A helical protein surface on which aromatic and aliphatic side chains lie among charged ones poses a double problem. A binder has to cover the nonpolar groups closely without stranding the charges beside them. Such was the site on pyridoxamine 5'-phosphate oxidase from Vibrio, approached here with a nanobody. All structures and binding effects described were computed, and however plausible, none was measured.

Target sequence: MSFNLAELAAEEKNRIELDKQAAFLVWKLKQGKAGPEELTKYISSIRSADEQTWFEQCVEKYKRVMGVM

Starting nanobody: QVQLVESGGGLVQAGGSLRLSCAASGRTSSIRTMGWFRQAPGKEREFVAAIIWIGGDTYYADSVKGRFTISRDNAKNTVYLQMNSLKPEDTAVYYCAATQYYAFGLIPELEYYWGQGTQVTVSS

Predicted structure:
Amino acid sequence: MSFNLAELAAEEKNRIELDKQAAFLVWKLKQGKAGPEELTKYISSIRSADEQTWFEQCVEKYKRVMGVM
Amino acid sequence: QVQLVESGGGLVQAGGSLRLSCAASGRTSSIRTMGWFRQAPGKEREFVAAIIWIGGDTYYADSVKGRFTISRDNAKNTVYLQMNSLKPEDTAVYYCAATQYYAFGLIPELEYYWGQGTQVTVSS
């Protein structure tokens, strides 16, 4: 089990990208430009369980921020 | 509480350049993204450029790509917008903005801290 700075930076960049995608998808839901199936499809494309959990947390955050229930 | 102070606006001939600065102060530890919006008279405010604080990734509106460059100075909590090849269409009040979210610029519902704005006027 080893850590290195390049691996940690890549993991952080992946999480940032997932946060941005969550915001964009929730915004599309609010605008009526996407249905809930787009979220389900995107989640199923995420290979890491930790990243799936993070993405779902980001989606819930943005639903609250944008008033999408 | 976050305070943003812009500077560097002014009058410039088409084809010229200006450099805008925005200094952030107060409780800045929650800021994740800083950037710029602009608003011309009678138009809606539009996204210009943003920089993600961690990692320094940048992104731009299509209308300014290749002409504008956003950068930062972490030691001073300051972002810069270098504006080259200016056009009369770039005339607007430029607002510095900061947010705790990474998705700066594309989602108008996100909460932002705002600066006072600085006027940029590009004459033909």

Residues are numbered sequentially along each chain. Every candidate was made from, and compared with, the best design so far, called the parent.

## Candidate 1: G105→P

The binder's G105, in CDR3, had no lasting contact with the target. Binding-wise, the G105→P variant was predicted to be essentially unchanged, and the parent stayed. Proline made no lasting contact either, and the loop apparently tolerated its more restricted backbone.

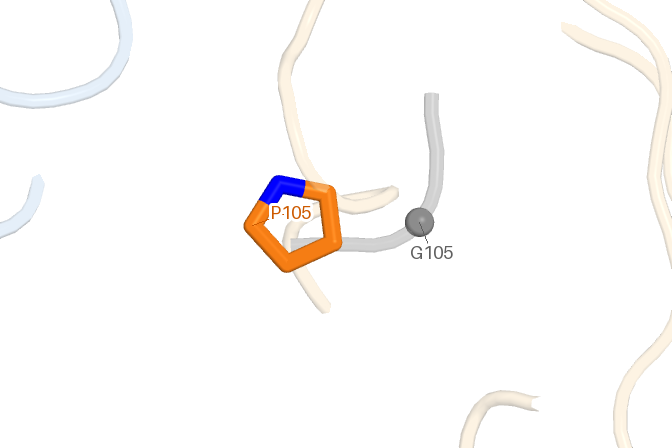
G105→P, with no target residue near enough to draw; close-ups show old side chains in gray, new ones in orange and target residues in blue. In every panel, a dashed line is a polar contact in that particular model; the text follows the consensus of the predictions, so the two can differ.

## Candidate 2: Y102→T

Y102 of CDR3 lay against the target's I16, D19 and K20. With Y102→T, predicted affinity worsened, and the replacement was dropped. The variant could not be placed reliably on the target. Threonine was probably too short to cover the surface that the ring had spanned.

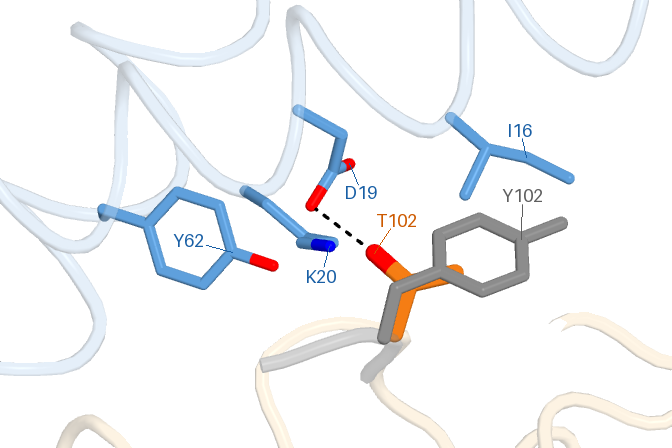
Y102→T with target residues I16, D19, K20 and Y62.

## Candidate 3: Y101→K

The binder's neighboring Y101 rested on Y62 and V65 of the target. Modeling suggested that, upon Y101→K, the binder lost affinity, so tyrosine remained. No dependable bound arrangement emerged. A flexible, charged chain was presumably a poor substitute for a ring on this nonpolar patch, especially near the target's K61.

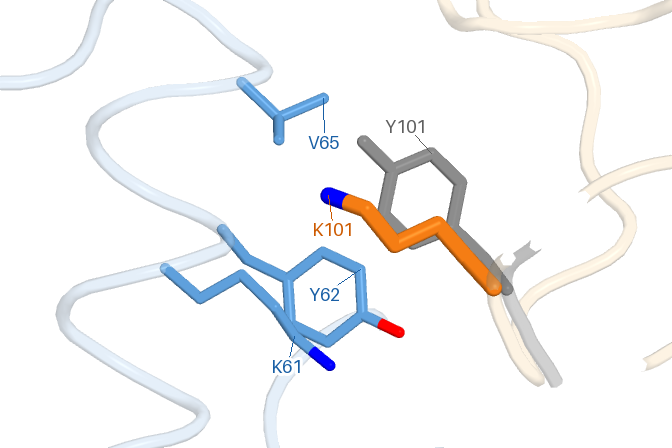
Y101→K, laid onto the parent's pose, with target residues K61, Y62 and V65.

## Candidate 4: R32→A, W53→L and Y101→F

Neither R32 in CDR1 nor W53 in CDR2 held a steady contact, while Y101 touched the target's Y62 and V65. The triple variant showed about the same computed binding and was not adopted. Positions 32 and 53 stayed out of contact, and F101 met the target's K61, Y62 and V65, suggesting that the ring could serve without its hydroxyl.

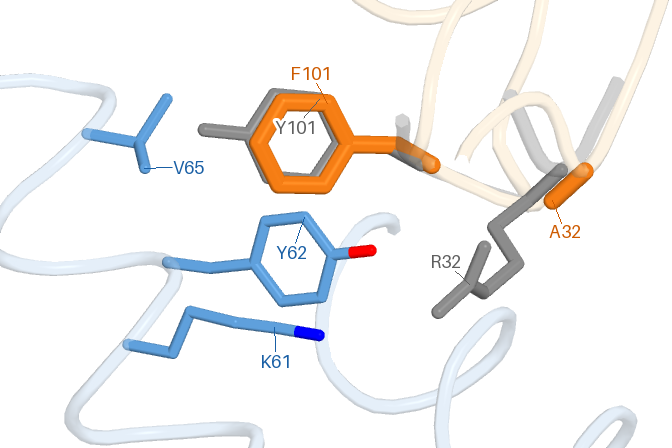
Y101→F and R32→A with target residues K61, Y62 and V65.

## Candidate 5: I107→L

I107 of CDR3 touched the target's A23, W27 and M66. Relative to the parent, I107→L was predicted to be highly beneficial, and it was carried forward.

The contacts were redistributed along the loop. L107 and the binder's A103 now lay on the target's Y62, while the binder's L106 reached F24 and W27. The binder's E109 gave up its hydrogen bond to W27 and its salt bridge with K30. Moving the side-chain branch one carbon outward probably let the loop settle into a nonpolar fit worth more than those polar links.

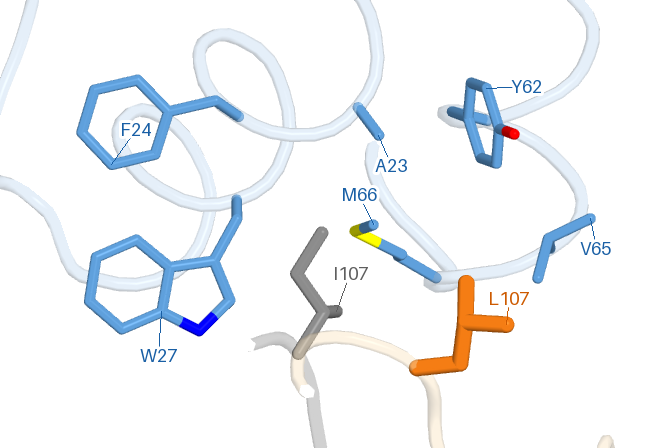
I107→L with target residues A23, F24, W27, Y62, V65 and M66.

## Candidate 6: R32→A, D57→E and Y101→F

In the new parent, R32 remained out of contact, D57 of CDR2 paired with the target's K13, and Y101 covered K61, Y62 and V65. The combined change was roughly neutral for modeled binding and was set aside.

F101 kept the same partners and A32 had none. The longer E57 paired with the target's K20 instead, but approached the like-charged E17, and the binder's Y59 lost its hydrogen bond to K20. These polar gains and losses may have roughly canceled.

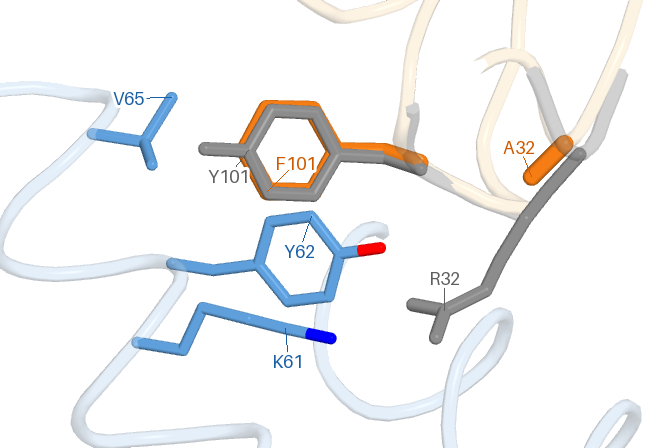
Y101→F and R32→A with target residues K61, Y62 and V65.

## Candidate 7: Y101→F

Here Y101, lying on the target's K61, Y62 and V65, was replaced alone. In binding terms, the Y101→F variant was predicted to match the parent, which was retained. Phenylalanine touched the same residues, so the hydroxyl appeared dispensable.

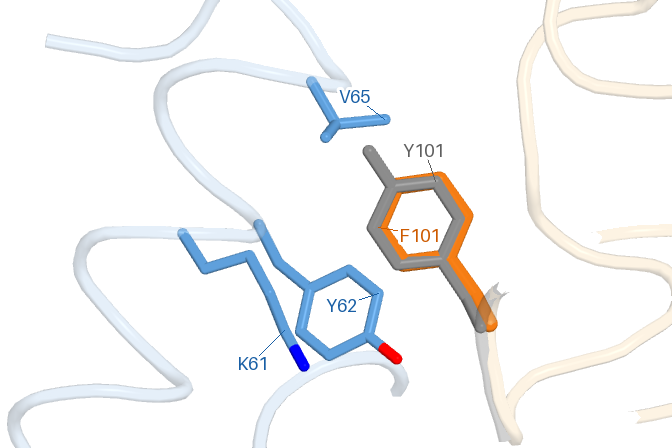
Y101→F with target residues K61, Y62 and V65.

## Candidate 8: D57→E, Y101→L and E111→D

D57 paired with the target's K13, Y101 covered K61, Y62 and V65, and E111 of CDR3 leaned on V65. Computed affinity fell sharply, and the set was discarded.

E57 again met the target's K20 and neared E17. L101 kept the ring's partners, but the shorter D111 only grazed V65. The binder's P108 left M66, while its I52 gained K20. Since D57→E had been tolerated in candidate 6, the lost ring or the shortened acid seemed the likelier cause, though neither was tested alone.

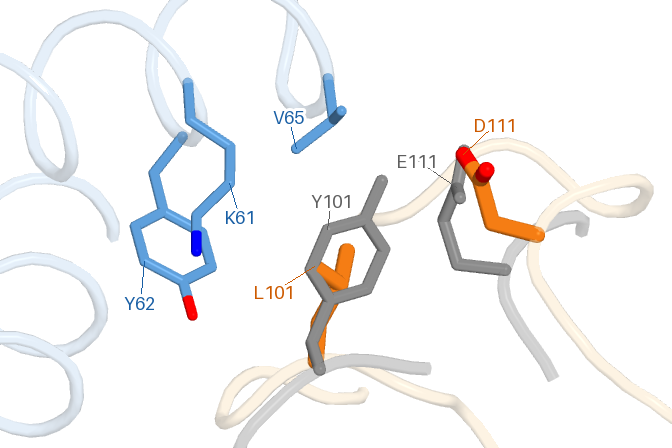
Y101→L and E111→D with target residues K61, Y62 and V65.

## Candidate 9: L107→F

The binder's L107 sat against the target's Y62. Modeling suggested that, upon L107→F, the binder lost much of its affinity, and leucine was kept.

The ring reached the target's Y62, V65 and M66, and the binder's I52 and D57 both gained contact with K20. Within CDR3, however, A103 came away from the target's Y62, L106 from F24, and P108 from M66. The bulkier side chain probably made its own contacts at the expense of its neighbors.

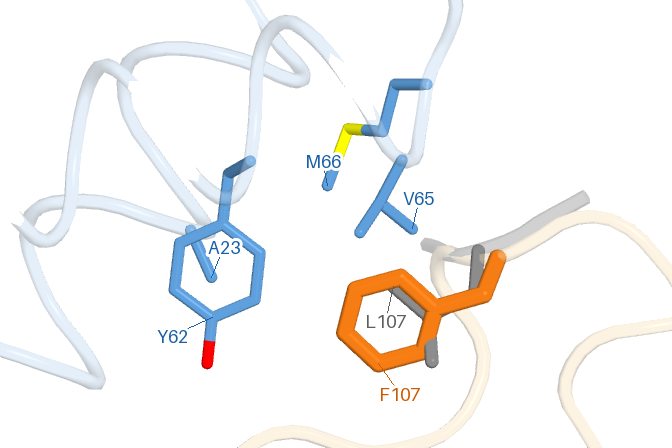
L107→F with target residues A23, Y62, V65 and M66.

## Candidate 10: L106→I

L106 of CDR3 touched the target's F24 and W27. The L106→I variant showed better predicted binding and became the parent. I106 kept W27 and exchanged F24 for A23 and M66, the same group that I107 had touched at the start. A side chain branched close to the backbone seemed well suited to this nonpolar spot.

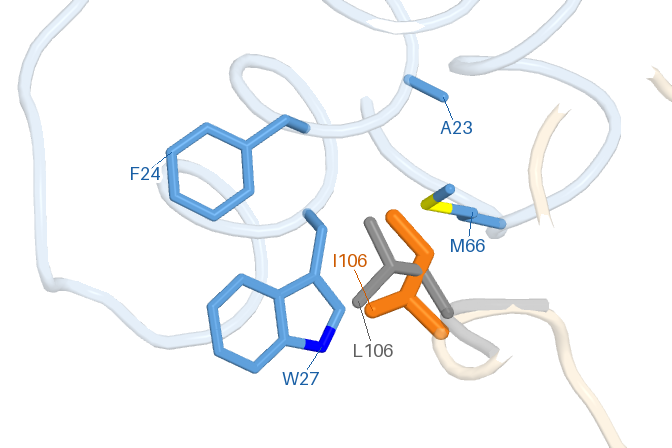
L106→I with target residues A23, F24, W27 and M66.

## Candidate 11: I52→E, Y102→L and I106→L

I52 of CDR2 brushed the target's I16 and K20, Y102 lay on I16 and D19, and I106 met A23, W27 and M66. Together the replacements were predicted to be strongly detrimental, and none was kept.

No trustworthy complex was obtained. The set undid the previous gain, removed a ring and introduced a charge near the target's I16, and each may have contributed.

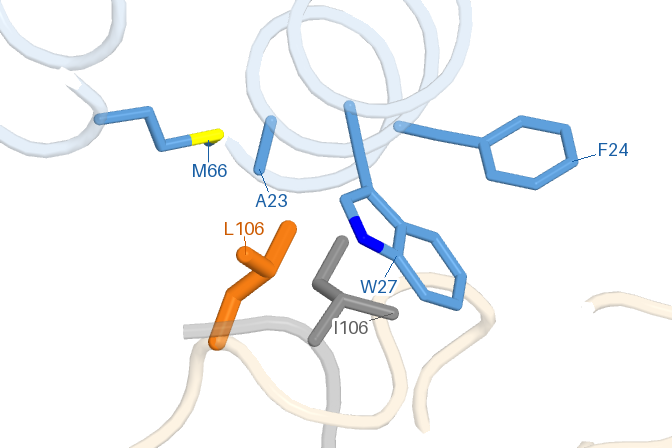
I106→L with target residues A23, F24, W27 and M66.

## Candidate 12: Y102→F, A103→I and I106→M

Y102 touched the target's I16 and D19, A103 touched Y62, and I106 touched A23, W27 and M66. The change hurt modeled binding, and the parent stood.

F102 added the target's K20 and a backbone hydrogen bond to Y62, and the binder's I54 gained I16 and a backbone hydrogen bond to K20. I103 spread over the target's W27, Y62 and M66, while M106 shifted to W27, K30 and Q31. The binder's L107 slid from Y62 to V65, and P108 lost V65 and M66. Crowding may have displaced the loop, though no single replacement could be blamed.

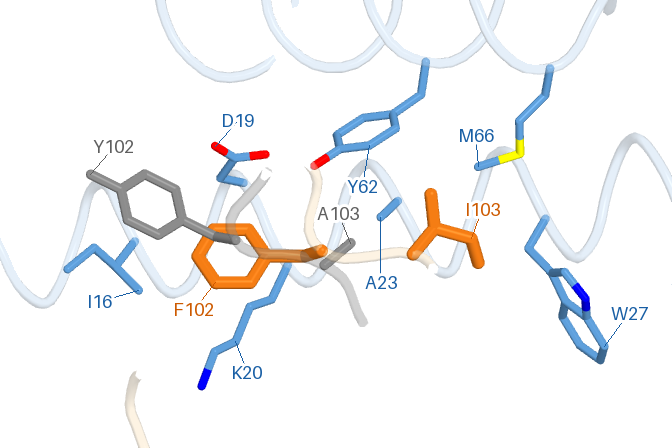
Y102→F and A103→I with target residues I16, D19, K20, A23, W27, Y62 and M66.

## Candidate 13: Y59→V, A103→I and E111→W

Y59 of CDR2 lightly touched the target's K20, A103 rested on Y62, and E111 on V65. As to binding, the variant was predicted to be severely impaired and was rejected. Its position on the target was uncertain. Added bulk at 103 and 111 might have obstructed the fit, but the effects could not be separated.

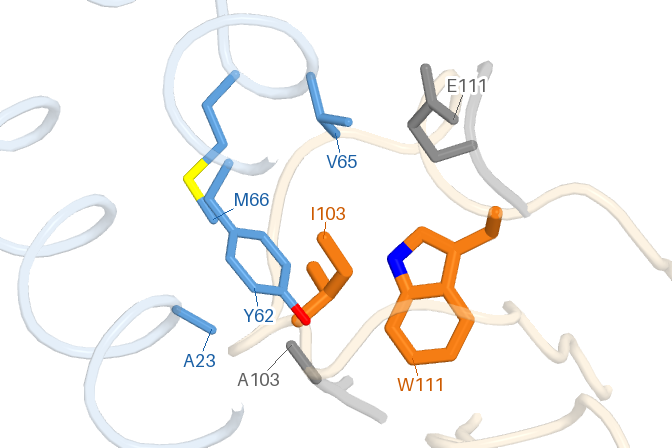
A103→I and E111→W with target residues A23, Y62, V65 and M66.

## Candidate 14: Y102→E, P108→Q and E111→D

Y102 covered the target's I16 and D19, P108 lay on V65 and M66, and E111 on V65. Expected affinity worsened greatly, leaving the parent in place. No reliable binding geometry was found. An acid beside the target's D19 could have been repelled, and losing proline could have loosened the loop and weakened its nonpolar contact.

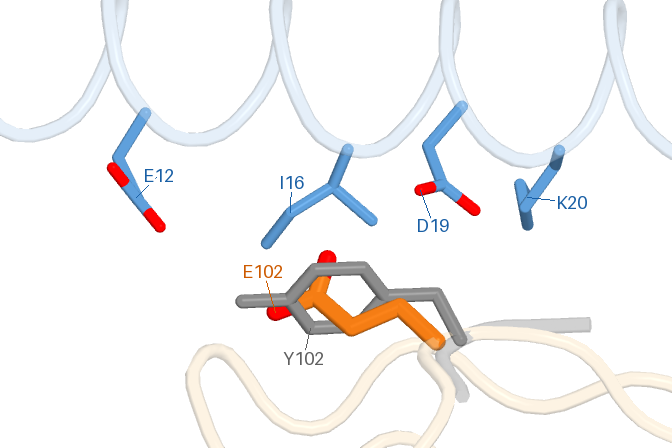
Y102→E, laid onto the parent's pose, with target residues E12, I16, D19 and K20.

## Candidate 15: R32→K, G55→I and Q100→E

None of the binder's R32, G55 (CDR2) or Q100 (CDR3) had a persistent target contact. Modeling suggested that the binder gained affinity, and all three replacements were carried forward.

I55 lay against the target's K13 and I16, while K32 and E100 remained out of contact. The new nonpolar contact offered the simplest explanation, although G55→I was never examined alone.

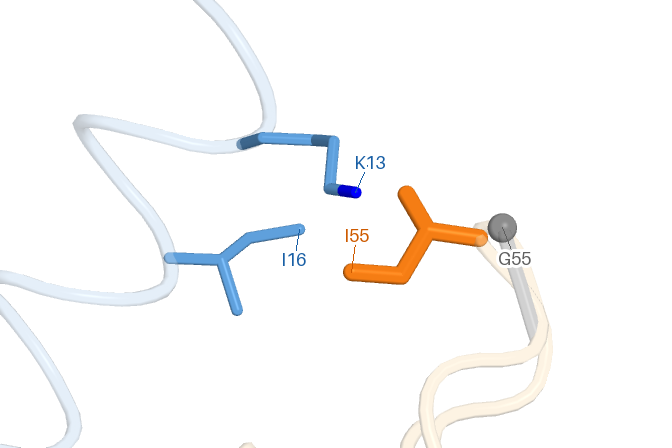
G55→I with target residues K13 and I16.

## Candidate 16: I106→H

The binder's I106 occupied the patch formed by the target's A23, W27 and M66. The I106→H variant showed poorer predicted binding and was not kept. Histidine retained only W27, probably because its flat, polar ring fitted poorly against A23 and M66.

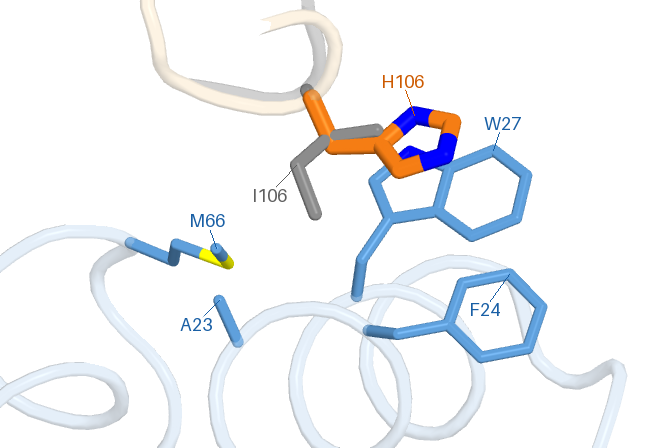
I106→H with target residues A23, F24, W27 and M66.

## What the site favored

The best design was candidate 15, carrying R32→K, G55→I, Q100→E, L106→I and I107→L. Its interface was modeled with confidence, and it was predicted to bind far better than the starting nanobody.

Final sequence: QVQLVESGGGLVQAGGSLRLSCAASGRTSSIKTMGWFRQAPGKEREFVAAIIWIIGDTYYADSVKGRFTISRDNAKNTVYLQMNSLKPEDTAVYYCAATEYYAFGILPELEYYWGQGTQVTVSS

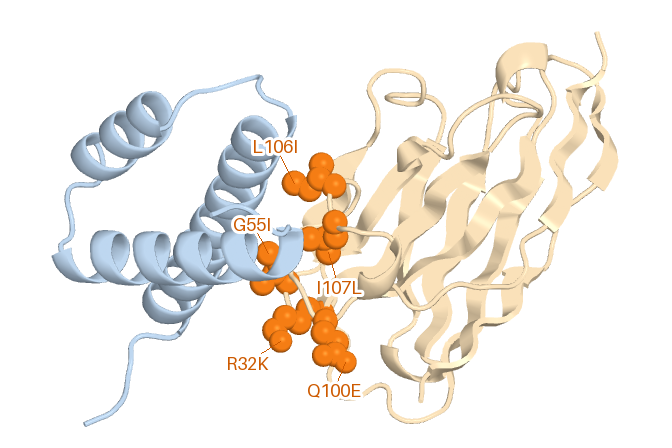
The final complex, with the target in pale blue, the binder in pale orange and side chains differing from the start as orange spheres.

The predictions favored a closely fitted, largely nonpolar CDR3. Isoleucine suited binder position 106, against the target's A23, W27 and M66, and leucine suited 107, against Y62. Position 101 accepted either tyrosine or phenylalanine over the target's K61, Y62 and V65, and tyrosine remained the choice at 102, over I16 and D19. The binder's small A103 on Y62, P108 on V65 and M66, and E111 on V65 completed this surface, though they were only ever replaced in combinations.

In CDR2, the favored design gathered I52, I54 and I55 around the target's I16, with D57 pairing with K13 despite the nearby E17, and Y59 hydrogen-bonding to K20.

The predictions argued against lysine at binder position 101, threonine at 102, histidine at 106 and phenylalanine at 107, and more tentatively against extra bulk at 103 or a shorter acid at 111. Above all, they favored aliphatic side chains shaped to sit on the target without dislodging their neighbors.